# A minibinder against a cyanobacterial tetratricopeptide protein

The binder covered a mostly helical surface of its target, a tetratricopeptide protein from Cyanophyceae, or possibly one domain of it. This surface ran from a cluster of asparagine and glutamine side chains, past a leucine and a phenylalanine, to an acidic loop.

Target sequence: MAELPKITLLALLIALEQLETPLGPQEKQALENTAQQLYLDPDDWDFIKEGLMAVVEANPKLSHNYCAALAQLQMIKGNIPSEQMFTQEEVETELPRENKEPTTFGFFEGEPDRESDEILNLTIDVLTRKEPEKAVKNLSFLKRLRSQLSKPQTL

Starting binder, 67 residues: SERIDLAALSPKERFRLFRRAFFGGQLELFLARTGASEEEIRELLAPFPPAPQREIMARFERFKAAQ

Predicted structure:
């Protein structure tokens, strides 16, 4: 997975976490479709990103949150200090499985050399949830990341 | 319209074309351009979860009945 998807996926997760209103049914379906495409063929990112950005751009609050998060993440080039990264155990505790969750592919196989694969797998997990905008609020990782991004001297 | 020969594509290219068509809302256009058989469609949909598999087969059957 190229490094560009990592920044976009993190910005999306932060944007969803900050969303104060529920997503509509069409938005939820489009995010589910994005997750399925990422699961089935993550290397087709240019095509997948087009569909994802159409969803984001059609929701003014989500778009605003996304653009703000993107700008902050670009200042650190998507580099997350290792002490701020999540563990698989943390995610399993904070995002309990729904009955048909198919996130096992990346998490169970492990991708220890690539931080972006962990973020890809987390994104797939969140976006396949019934209420992604609520599920994402359970993630301590995003709270830590936002706190790190808001520090003045660490830009 | 432009025809697409699935046999000329590698398996990876066939799956990618199919996934793009389905998620892009163009499944029926894919079916018209490729002339894909039921066997070819079943191979292409196999990686999908069960609900999308059922949707794809239902749309395939409706498309073929309209021919």
């Amino acid at each position: 997975m190229a490094e560009l998807p990592k920044i976009t996926l993190l910005a999306l997760l932060i944007a969803l976490e900050q969303l104060e209103t529920p997503l509509g049914p069409q938005e939820k379906q489009a995010l589910e479709n994005t997750a399925q495409q990422l699961y089935l063929d993550p290397d087709d990112w240019d095509f997948i990103k087009e569909g994802l950005m159409a969803v984001v751009e059609a929701n003014p609050k989500l778009s605003h949150n996304y653009c703000a998060a993107l700008a902050q993440l670009q200042m650190i080039k998507g580099n997350i200090p290792s002490e701020q990264m999540f563990t698989q155990e943390e995610v399993e505790t904070e995002l309990p499985r729904e009955n048909k969750e198919p996130t096992t592919f990346g998490f169970f196989e492990g991708e220890p050399d690539r931080e972006s694969d962990e973020i890809l797998n987390l994104t797939i997990d969140v976006l396949t949830r019934k209420e992604p905008e609520k599920a994402v609020k359970n993630l301590s990782f995003l709270k830590r990341l936002r706190s790190q991004l808001s520090k003045p001297q660490t830009l | 319209s432009e025809r697409i020969d699935l046999a000329a594509l590698s398996p990876k290219e066939r799956f990618r074309l199919f996934r793009r068509a389905f998620f892009g809302g163009q499944l029926e256009l894919f079916l018209a351009r490729t002339g894909a058989s039921e066997e070819e469609i079943r191979e292409l949909l196999a990686p999908f979860p069960p609900a999308p598999q059922r949707e794809i087969m239902a749309r395939f059957e409706r498309f073929k009945a309209a021919q």

All structures and outcomes were computed rather than measured, with each effect judged by comparing predicted interfaces. Each step edited the template, meaning the best design up to that point.

At the start, binder helix 1 supplied most of the interface. Its R16, R19 and R20 formed salt bridges with the target's acidic loop at D41 and D44, while its F23 lay across target N33, Q36, Q37 and L40. From a binder loop, F48 also rested on target L40.

Step 1. With R19Y and P47A, the binder likely ranked below the template. Binder R19 had leaned on target L40 and formed a salt bridge with D41. Tyrosine hydrogen-bonded to target D41 and D44 but left L40, and its neutral hydroxyl was probably a poorer partner for the acidic loop. Binder A47, like the proline, only grazed the target. Neither edit was kept.

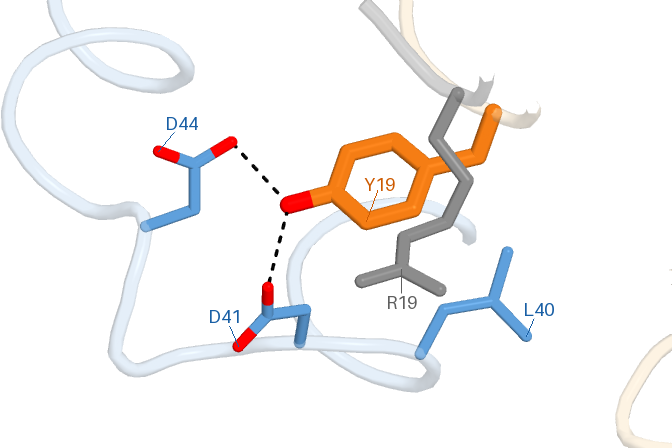
R19Y beside target L40, D41 and D44, with the old side chain in gray, the new one in orange and target residues in blue. Throughout, dashed lines are the polar contacts of just the one model drawn; only those that persist from model to model count as bonds in the text.

Step 2. The predicted binding call for R16H and F23N was a large loss. The variant had no reliable placement on the target, so its contacts could not be read. Binder R16 had paired with target D41 and D44, which a mostly neutral histidine would do poorly, and asparagine lacked the broad ring of F23. Either edit could have been responsible, and both were dropped.

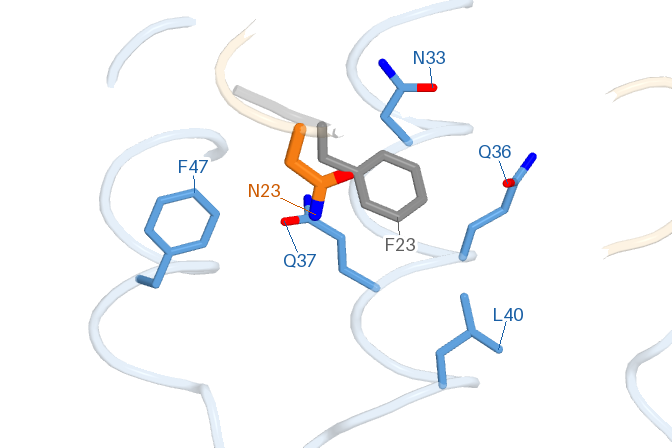
F23N, laid onto the template's pose, near target N33, Q36, Q37 and L40.

Step 3. The F23R and P52F variant was predicted to bind far less tightly than the template, and its position was unresolved. Arginine put a flexible, charged chain where the binder's ring had covered target L40, while phenylalanine added bulk in binder helix 4, where P52 had just brushed target Q36. Poor packing at either site was plausible, and the template stood.

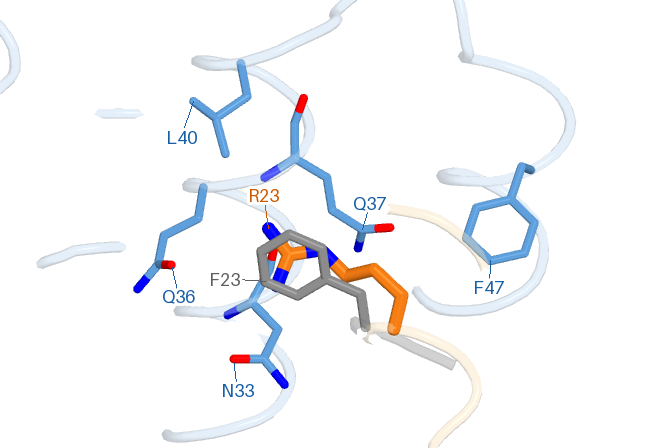
F23R, overlaid on the template's pose, with target N33, Q36, Q37 and L40.

Step 4. Applied to the template, R20I and F23W strongly disfavored modelled binding. No dependable pose emerged, and the pair was discarded. Binder R20 had formed a salt bridge with target D44 and rested against target F47, and isoleucine had neither its charge nor its reach. Tryptophan kept an aromatic face at binder position 23, but its effect could not be separated here.

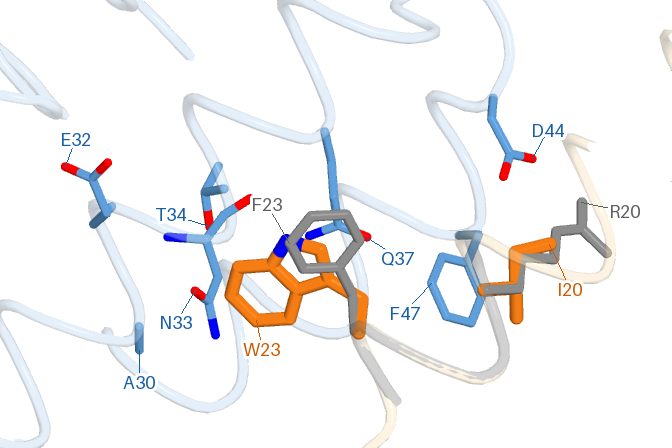
F23W and R20I, placed on the template's pose, near target N33, Q37, D44 and F47.

Step 5. The takeaway for R16K and F48M was that predicted binding deteriorated. The pose shifted, and binder K16, although still positive, only skimmed target D41 and D44 where arginine had formed salt bridges. Binder M48 still met target L40, perhaps less snugly than the rigid ring had. Neither edit was isolated or carried forward.

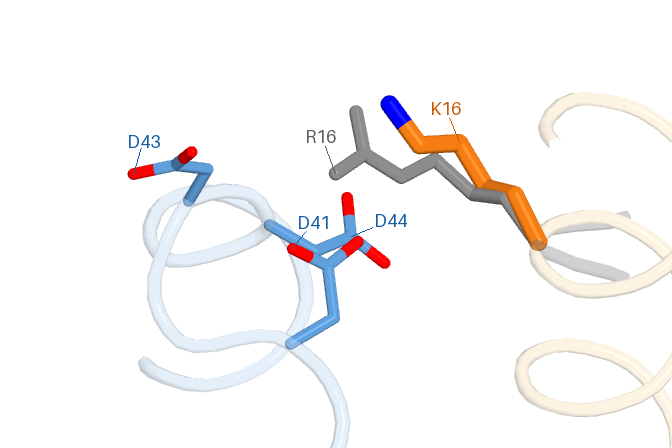
R16K near target D41, D43 and D44.

Step 6. With A8G and F18L in place, the binder was predicted to outperform the template. Neither position, one in a loop and one in helix 1, held steady contact with the target before or after. Binder R19, however, gained a hydrogen bond to target Q37 and packing against Q37 and D44. A small adjustment of helix 1 may have helped it, though the contacts did not show how. This variant became the template.

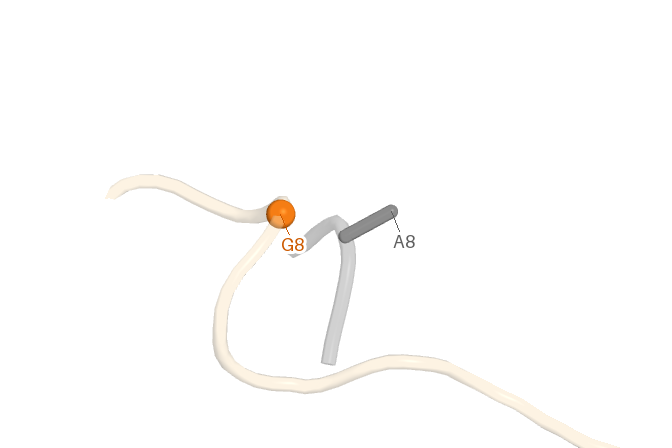
A8G, with no target residue close enough to be drawn.

Step 7. With F23L and P47I, the binder likely ranked far below the template. It could not be placed with any certainty and was set aside. Leucine kept binder position 23 hydrophobic but gave up the flat face that had spanned target N33, Q36, Q37 and L40, suggesting that shape mattered. Losing binder P47 might also have loosened the loop beside target L40.

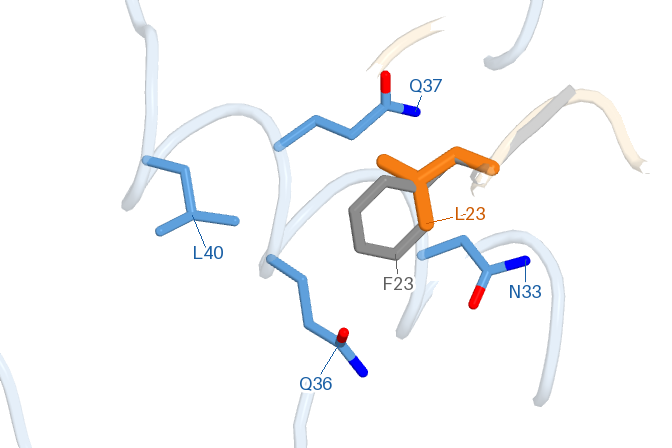
F23L, superposed on the template's pose, beside target N33, Q36, Q37 and L40.

Step 8. The computed binding call for R19L and R20K was a heavy loss. No trustworthy arrangement of the complex was found, and the template was retained. Leucine could not reproduce binder R19's salt bridges to target D41 and D44 or its hydrogen bond to Q37. Lysine preserved the charge of binder R20 but lacked its flat guanidinium group, which may have suited target D44 and F47.

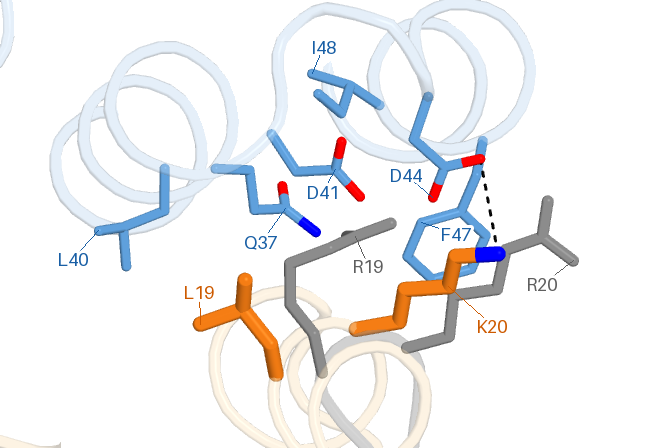
R19L and R20K among target Q37, L40, D41, D44 and F47.

Step 9. The R16M and F23W variant was expected to bind more tightly than the template. Binder M16 gave up the salt bridges to target D41 and D44, while W23 covered the same target residues as phenylalanine had. The pose shifted, bringing binder P49 against target Q36 and costing R19 its contact with target Q37. The larger ring may have offset those losses, though neither edit was tested alone. The salt bridges of binder R16 were dispensable in this setting, and R20I now looked the likelier problem in step 4. Both new edits entered the template.

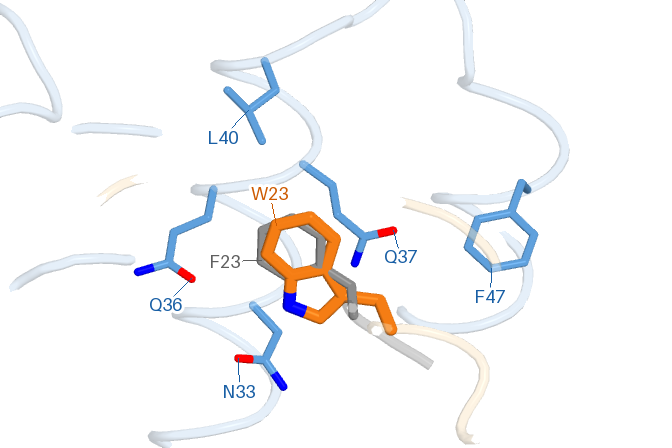
F23W with target N33, Q36, Q37, L40 and F47.

Step 10. Applied to the template, W23Y and L45A sharply disfavored predicted binding. The binding mode became uncertain, and neither edit was adopted. Tyrosine offered a smaller ring to the target surface from N33 to L40. Binder L45, in helix 3, had no lasting target contact, so any harm from shortening it was probably indirect, perhaps through the binder's own packing.

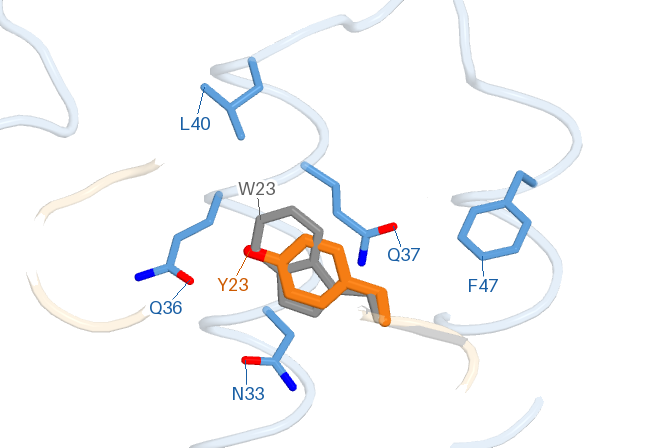
W23Y, laid onto the template's pose, near target N33, Q36, Q37 and L40.

Step 11. For R20Y and P47Y, the takeaway was that modelled binding deteriorated badly. The variant found no convincing pose and was dropped. Tyrosine at binder position 20 might have packed against target F47, but it could not form a salt bridge with D44. At binder position 47, a bulky ring replaced a proline that had scarcely reached target L40, possibly disturbing the loop.

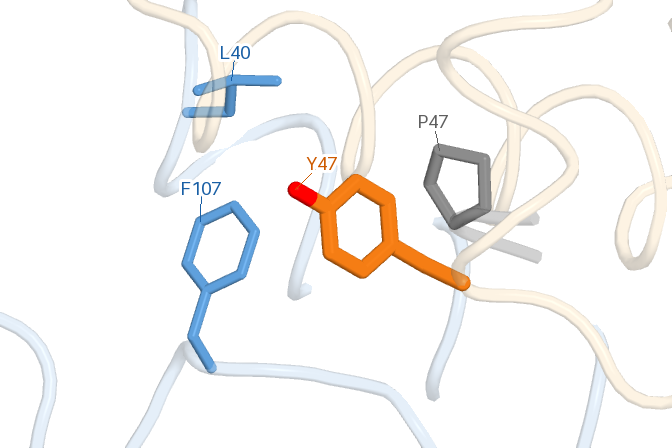
Binder edit P47Y near target L40 and F107.

Step 12. With P47S and P52E in place, the binder was predicted to underperform the template by a wide margin. Its location on the target was unclear, and the template stayed. Binder P52 had by now been resting on target Q36, while binder P47 made only glancing contact with target L40. Because proline restricts the backbone, replacing both may have relaxed the segment that presented binder F48 and P49.

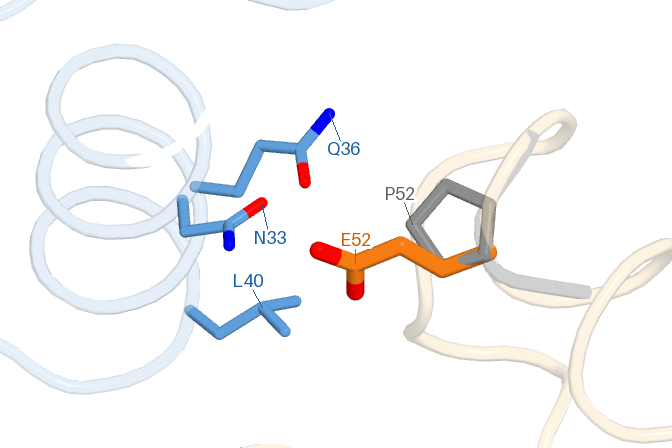
P52E, overlaid on the template's pose, with target N33, Q36 and L40.

Step 13. With P47D and P52A, the binder likely ranked far beneath the template. Again there was no reliable pose, and the edits were discarded. Alanine was small and neutral, so charge at binder position 52 could not explain both this result and the last. Loss of the prolines was the shared feature, although aspartate also added negative charge against an acidic target site.

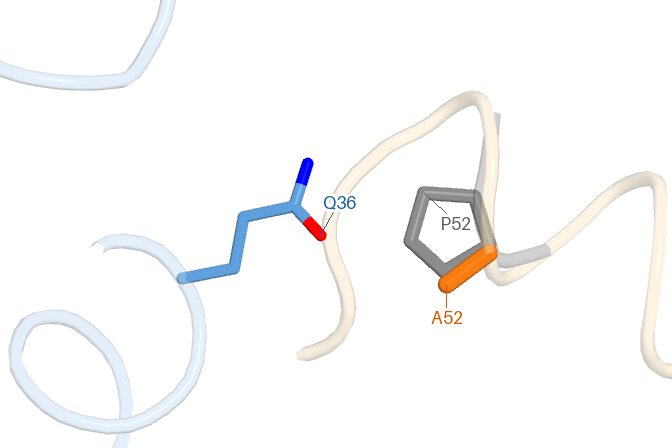
P52A, placed on the template's pose, beside target Q36.

Step 14. The predicted binding call for R19Q and P49D was a large loss. The complex was poorly defined, and the template was unchanged. Glutamine could donate hydrogen bonds but could not replace binder R19's salt bridges to target D41 and D44. Aspartate removed the binder proline that had lain against target Q36. Both edits made the binder less positive, which probably suited this surface poorly.

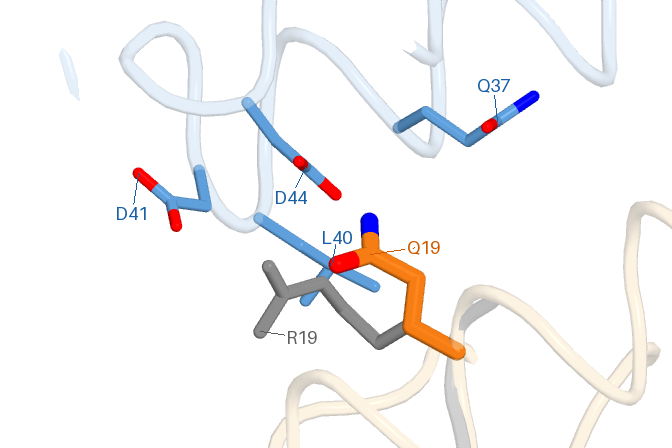
R19Q, superposed on the template's pose, near target Q37, L40, D41 and D44.

Step 15. The F15L and R19M variant was computed to bind much less tightly than the template. It had no credible placement and was not kept. Binder F15 and R19 had both pressed against target L40. The replacements were hydrophobic enough for that role, but leucine was smaller than the ring, and methionine offered no charge to target D41 and D44. A long side chain alone seemed insufficient at binder position 19, though F15L may have contributed.

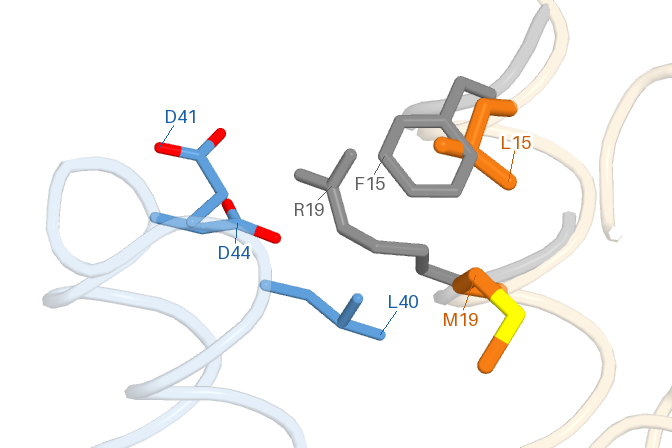
R19M and F15L, laid onto the template's pose, beside target L40, D41 and D44.

Step 16. Applied to the template, W23Y and E38R favored predicted binding, and both were kept. Binder Y23 preserved the packing on target N33, Q36, Q37 and L40 and added a hydrogen bond to Q36, while binder P49 lost its contact with that residue. A ring with a polar tip plausibly suited this amide-rich surface. Binder position 38 made no steady target contact before or after, though its charge reversal might have helped at a distance. The contrast with step 10 suggested that L45A had hurt, that E38R helped, or both.

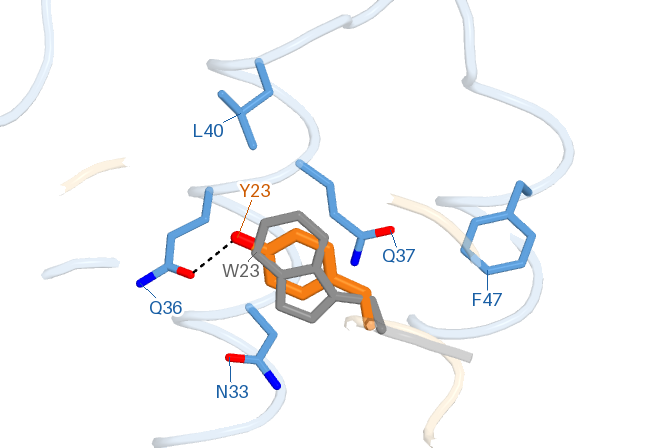
W23Y with target N33, Q36, Q37, L40 and F47.

The best design overall came from step 16. It carried A8G, R16M, F18L, F23Y and E38R, and its predicted binding ranked far above that of the starting binder, with a well-defined modelled interface.

Final sequence: SERIDLAGLSPKERFMLLRRAFYGGQLELFLARTGASREEIRELLAPFPPAPQREIMARFERFKAAQ

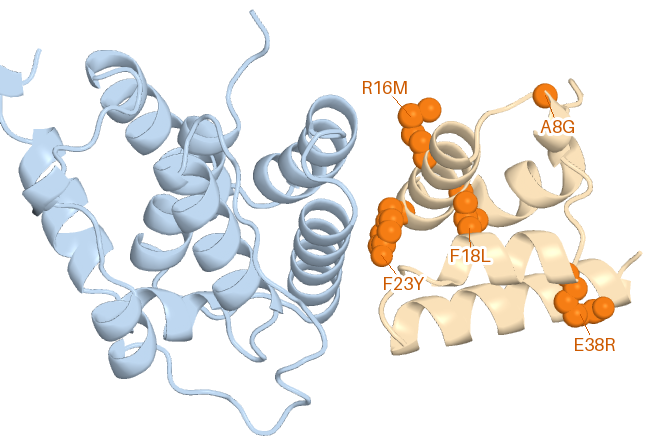
The whole final complex, with the target in pale blue, the binder in pale orange and side chains that differ from the start as orange spheres.

Against this target, the predictions favored arginines at binder positions 19 and 20, combining charge with packing. R19 paired with target D41 and D44 while lying on L40, and R20 paired with target D44 while lying on target F47. They also favored an aromatic ring at binder position 23, over target N33, Q36, Q37 and L40, where tyrosine could add a hydrogen bond. Around this core, binder F15 and F48 covered target L40, binder P49 met target F105, and binder P52 met target Q36. Binder position 16 did not need a charge.

The predictions disfavored variants that replaced R19 or R20, put a non-aromatic residue at position 23, or removed binder P47, P49 or P52. Variants that changed binder F15, L45 or F48 also fell behind, each on a single test. Since every step combined two edits, these preferences were inferences, firmest where the same pattern recurred with different partner edits.